The starting design is a nanobody directed at the bacterial addiction module antitoxin RelB.

Target sequence: MAVTFTVRYHSKVVADDIPALSPTWKERVRGAVESKLTLTPENYGKPLRQSLHGYRKLRVGDYRVVFRIERETVYVLAILHRSVVYKKAEERVKGKTF

Starting nanobody: QVQLQESGGGLVQAGGSLRLSCTASGRTFSFLVMGWFRQAPGKEREFVATVSWSGIITDYADSVKGRFTISRDNAKNTVYLQMNSLKPEDTAVYYCAASYDLSPRLREPYAYWGQGTQVTVSS

This is the structural model for those sequences.
């Protein structure tokens, strides 16, 4: 099993999103990112529009992984519950906190 | 942020075995790529082994392949290095390292480092 894309996380994903996940959701989300976004990330996730143009969302149960692809790197902007993900992802894109 | 603490180093005779452990603080361990590096006196620090978030993807330096095994237990926030068939040239300070980034080779860069544990292999 080969990894062909680098995966990098936004600072708020590391500081806030991952710690807030239950152990079960940590495993499910990590598994999805590792299996789907490290090899052929362009095959996954629905493209987003408007302020989040260029990003995609990957569905993992009730959670969404918002990411974009640049060259051979996947940048993960958010890992959040579907009910709040768009609003918070928009805030992060405008804030530019990495 | 993430604090790493190694243990399990010591003195062992050539041909023997040791198991190093490294525990990580915090609630993000399962999203860390974990690795081991070592530095012998007068030499540059060198890569030893790395393991992906899940534990499924690993890589090793050629000098340790077949003798060392990296593994992890995400429930215990711990990564291990099982070192078998030890040789005097394995003598070094061994460092645990971590990164949130997952790259194809799993080798660089690592942002977080432990303080190191001494492994000494006598003939």

Residues are numbered sequentially along each chain, not by an antibody scheme. All structures are predicted, and each effect comes from comparing computed interfaces rather than from measurement.

The binder's CDR3 lies along a target strand, where Leu102 pairs backbone to backbone with target Val7 and Asp101 forms a salt bridge with target Arg8. CDR1 and CDR2 mainly cover the neighbouring helices. Each round mutates the reference, the best design so far.

Round 1 tries Leu102Pro/Ser103Gly, and predicted binding drops sharply. The variant has no reliable placement on the target. Leu102 pairs with target Val7, while Ser103 only grazes target Val3 and Thr6. Proline lacks an amide hydrogen and glycine adds flexibility, so either could upset strand pairing.

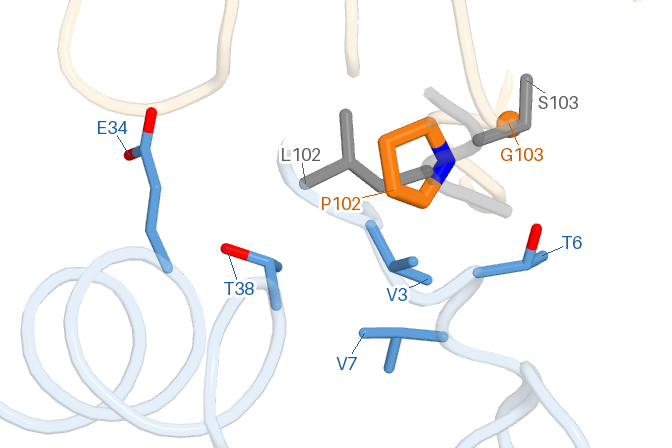
Leu102Pro/Ser103Gly near target Val3, Thr6 and Val7, with old side chains gray, new ones orange and target residues blue. In every panel, a dashed line is a polar contact in that particular model; the text follows the consensus of the predictions, so the two can differ.

With Ser103Gly/Pro104Val in round 2, the binder is expected to bind far worse. Its position again becomes uncertain. Pro104 rests against target Val3 and Thr4 in the reference, and losing its rigid ring beside a new glycine may leave CDR3 too loose.

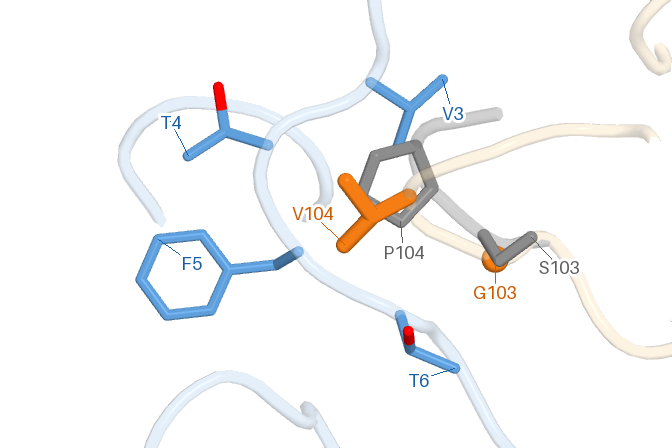
Ser103Gly/Pro104Val beside target Val3, Thr4, Phe5 and Thr6.

Carrying Thr28Trp/Trp53Gln in round 3, the binder is predicted to attach much less firmly. No dependable complex emerges. In the reference, CDR1's Thr28 sits against target Ile18 and Pro19, and CDR2's Trp53 spans target Val7, Tyr9, Arg30, Val33 and Glu34. Crowding at 28 or a polar amide at 53 could be responsible.

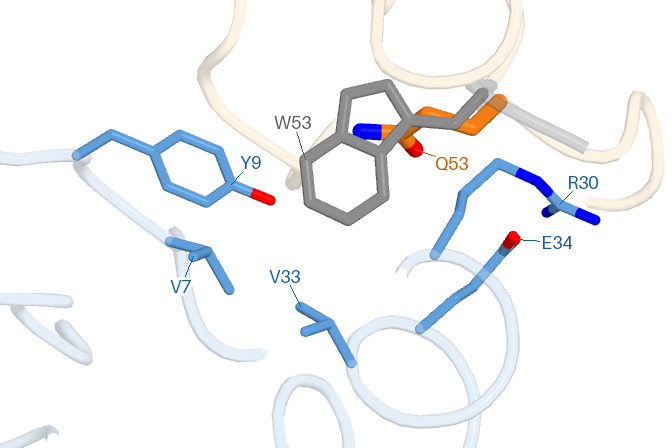
Trp53Gln with target Val7, Tyr9, Arg30, Val33 and Glu34.

In round 4, Ser54Asn/Pro104Arg makes for a far worse predicted binder. The model cannot settle on an arrangement. The mutations replace Ser54, which hydrogen-bonds to target Glu34, and put a long, charged side chain where compact Pro104 fits against the target. Either change might be the problem.

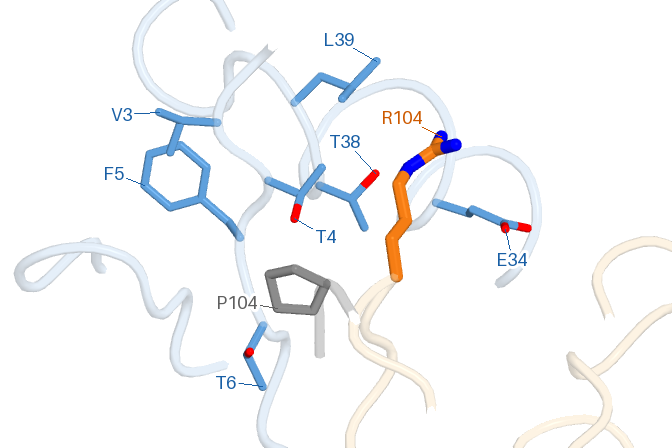
Pro104Arg near target Val3, Thr4, Thr38 and Leu39.

Round 5 tries Trp53Val/Asp101Ala; predicted binding rises, and this becomes the reference. Val53 keeps only target Arg30 and Glu34 from the tryptophan's footprint. Ala101 gives up the salt bridge to target Arg8, and binder Ser52 and Ser54 lose their hydrogen bonds to Glu34. In exchange, binder Leu102 now packs against target Val7, Glu34 and Thr38. The smaller side chains may let CDR3 seat more closely, though neither is tested alone.

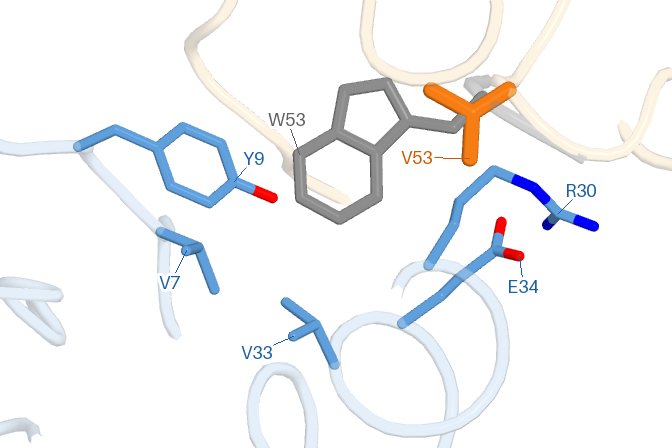
Trp53Val with target Val7, Tyr9, Arg30, Val33 and Glu34.

With Ala101Asp/Ser103Ala/Pro104Ser in round 6, the modelled binder fares far worse. Its placement is unreliable. In the reference, Ser103 lies against target Thr6, and Pro104 against target Thr4 and Thr38. Restoring aspartate beside target Arg8 evidently cannot rescue this combination, which removes a hydroxyl at 103 and a nonpolar ring at 104.

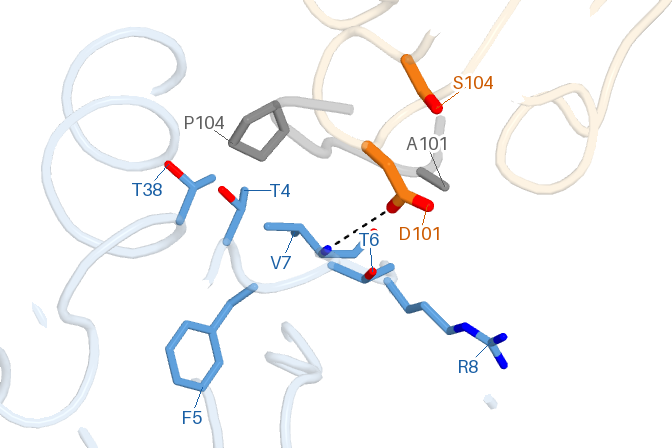
Ala101Asp and Pro104Ser near target Thr4, Thr6, Arg8 and Thr38.

Carrying Ser30Ala/Ser54Ala in round 7, the binder is expected to hold much less firmly. Both serines only brush the target helix. Ala30 in CDR1 gains a backbone hydrogen bond to target Arg30, and Ala54 gains one to target Glu34, so the contacts do not explain the decline.

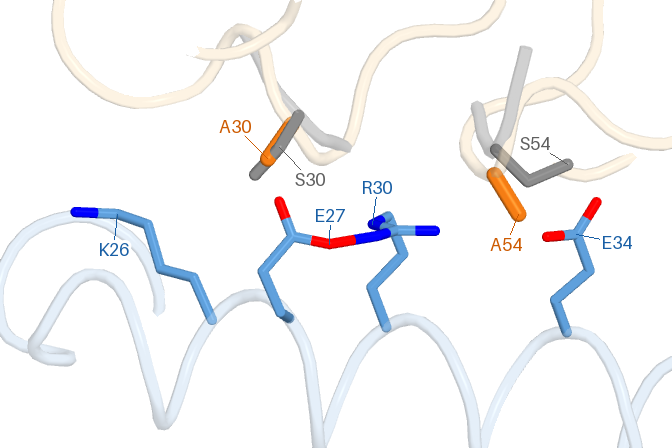
Ser30Ala/Ser54Ala beside target Lys26, Glu27, Arg30 and Glu34.

In round 8, Ser54Tyr/Tyr100Phe gives a much poorer binder in the prediction. No trustworthy pose results. A bulky ring replaces a serine at the edge of target Arg30 and Glu34, while CDR3's Tyr100, which leans on target Val14, loses its hydroxyl. Crowding at 54 is plausible but not isolated.

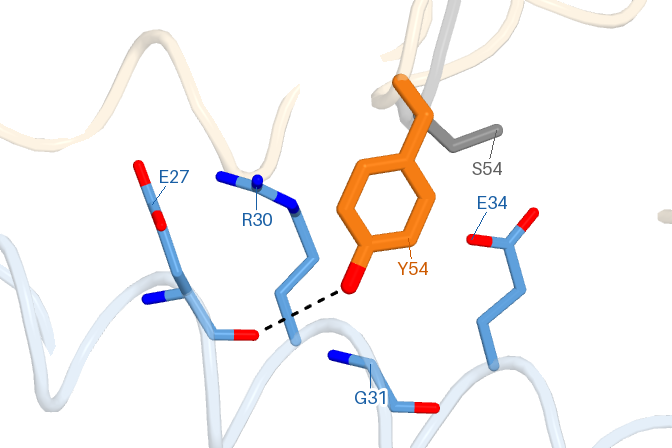
Ser54Tyr beside target Glu27, Arg30, Gly31 and Glu34.

Round 9 tries Val33Thr/Pro104Val; computed binding improves, and both mutations are carried forward. Binder position 33 in CDR1 has no stable target contact with either residue. Val104 keeps proline's contact with target Thr4 and trades Thr38 for Leu39, a fitting partner for a nonpolar side chain. The same valine appears in round 2, so Gly103 or the earlier background may account for that loss.

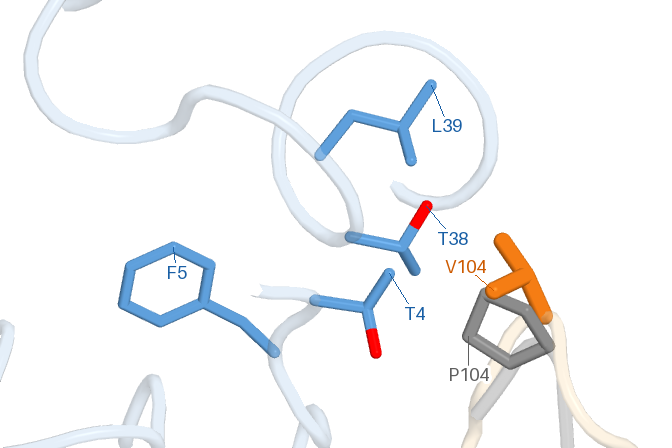
Pro104Val with target Thr4, Phe5, Thr38 and Leu39.

With Ser30Tyr/Phe31Leu/Glu108Asp in round 10, the binder is predicted to bind far worse. The docking becomes uncertain. In the reference, CDR1's Phe31 nestles among target Tyr9, Ile18, Lys26, Val29 and Arg30, and CDR3's Glu108 hydrogen-bonds to target Thr6 and pairs with Arg8. Leucine may underfill the pocket, aspartate may fall short, and Tyr30 adds bulk beside the helix.

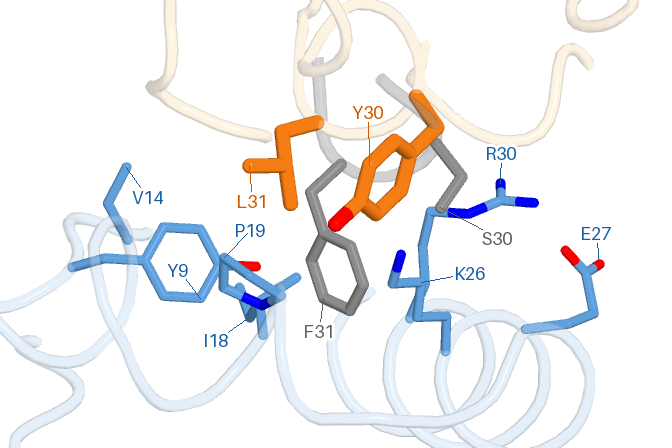
Ser30Tyr and Phe31Leu near target Tyr9, Ile18, Lys26 and Arg30.

Carrying Ser99Thr/Ser103Asn/Ala111Asp in round 11, the binder is modelled to attach more firmly and becomes the reference. CDR3 positions 99 and 111 make no lasting target contact before or after. Where Ser103 skims the strand, Asn103 hydrogen-bonds to target Thr4, Thr6 and the Phe5 backbone. Binder Arg105 also gains target Thr4 and the Ala2 backbone, while Leu102 loses target Val33 and Val104 loses Leu39. An amide that both donates and accepts hydrogen bonds suits this polar surface, though the mutations are only tested together.

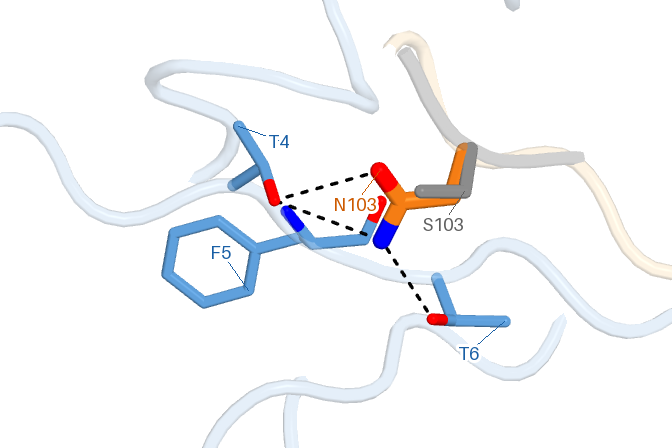
Ser103Asn beside target Thr4, Phe5 and Thr6.

In round 12, Arg27Lys/Leu102Gly makes for a far weaker predicted binder. CDR1's Lys27 still touches target Pro19 but lacks arginine's hydrogen bond to its backbone. Gly102 loses both the pairing with target Val7 and leucine's packing. Binder Asn103 also loses its bonds to target Phe5 and Thr6, and Val104 leaves Thr4, suggesting that Leu102 anchors its neighbours.

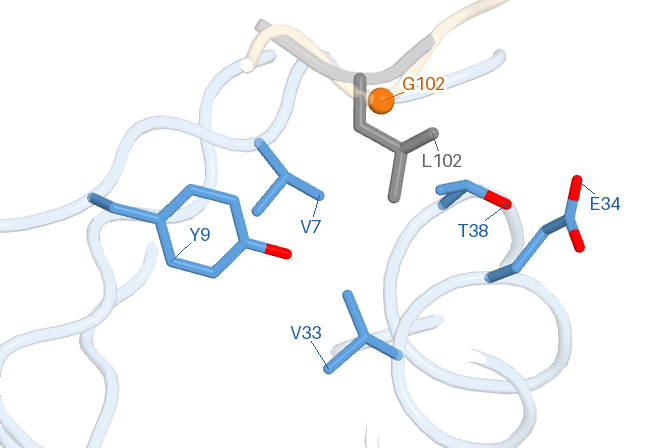
Leu102Gly with target Val7, Tyr9, Val33, Glu34 and Thr38.

Round 13 tries Leu102Phe/Asn103Tyr, and modelled binding falls steeply. Phe102 extends its contacts to target Arg30 and Val33 but loses the backbone pairing with Val7. Tyr103 replaces the asparagine's network with packing on target Thr4 and a backbone hydrogen bond to Thr6. Binder Ser54 regains a bond to target Glu34, while Arg105 loses Ala2. The rings may push CDR3 out of alignment with the strand.

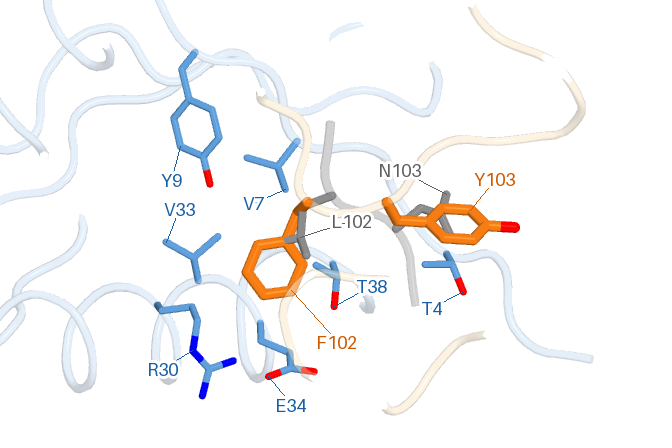
Leu102Phe/Asn103Tyr among target Thr4, Val7, Arg30, Val33 and Thr38.

With Asn103Pro/Arg105Pro in round 14, the binder is expected to bind much worse. Neither proline keeps steady contact with the target, and binder Glu108 also loses target Thr6 and Arg8. Prolines cannot donate the hydrogen bonds of the residues they replace, and probably reshape the loop too.

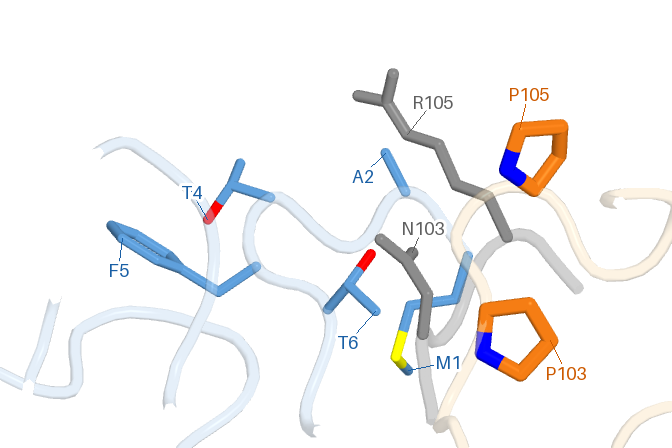
Asn103Pro/Arg105Pro near target Ala2, Thr4, Phe5 and Thr6.

Carrying Phe31Gln/Ala101Pro in round 15, the binder is predicted to attach far less firmly. No credible placement is found. Glutamine puts a polar group into Phe31's largely hydrophobic pocket, while proline, replacing an alanine that skims target Thr6 to Arg8, constrains the backbone beside Leu102. Either could be disruptive.

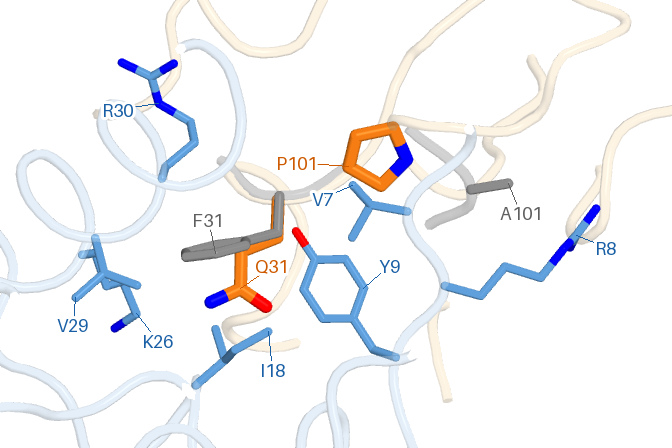
Phe31Gln/Ala101Pro laid onto the earlier design's pose, near target Val7, Arg8, Tyr9, Ile18 and Val29.

In round 16, Leu102Ile/Arg105Met makes for a worse predicted binder. Ile102 preserves the backbone pairing with target Val7 but packs against Tyr9 instead of Val7, Glu34 and Thr38. Met105 loses arginine's hold on target Ala2 and Thr4. The retained pairing may explain why this decline is milder than the others involving position 102.

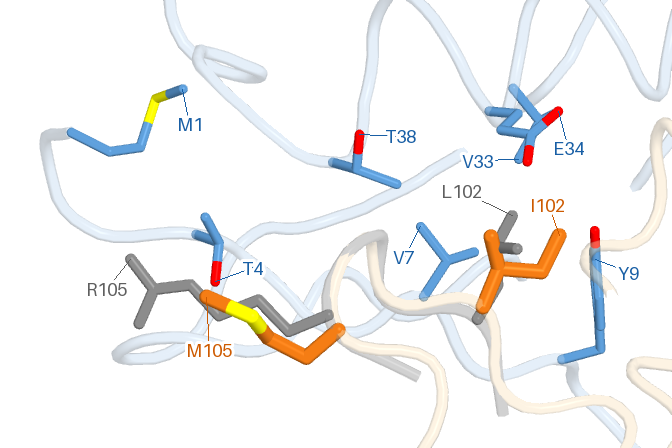
Leu102Ile/Arg105Met near target Thr4, Val7, Tyr9, Glu34 and Thr38.

The best design overall is the round 11 reference, carrying Val33Thr/Trp53Val/Ser99Thr/Asp101Ala/Ser103Asn/Pro104Val/Ala111Asp. It is predicted to bind far better than the start, with a confidently modelled interface.

Final nanobody: QVQLQESGGGLVQAGGSLRLSCTASGRTFSFLTMGWFRQAPGKEREFVATVSVSGIITDYADSVKGRFTISRDNAKNTVYLQMNSLKPEDTAVYYCAATYALNVRLREPYDYWGQGTQVTVSS

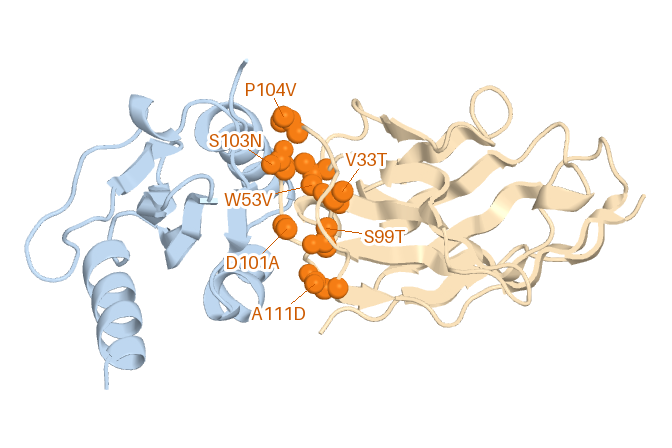
The whole final complex, with the target pale blue, the binder pale orange and side chains that differ from the start as orange spheres.

The predictions favor a CDR3 that follows the target's N-terminal strand closely. That means leucine at binder position 102, paired with target Val7; a hydrogen-bonding amide at 103 for target Thr4 to Thr6; and a compact nonpolar residue at 104, against target Thr4 and Thr38. Arg105 reaches the target's Ala2 backbone, and Glu108 supplies an acid for target Arg8.

Elsewhere, they favor keeping the binder's aromatic Phe31 in its pocket, Arg27 and Thr28 around target Pro19, and Tyr100 against target Tyr9 and Val14. Smaller side chains at 53 and 101 do well together, even at the cost of polar contacts.

They disfavor new prolines or glycines within binder positions 101 to 105, aromatic rings at 102 and 103, a smaller or polar residue at 31, and replacing the serines at 30 and 54. Every round changes several residues, so these preferences are inferred from combinations.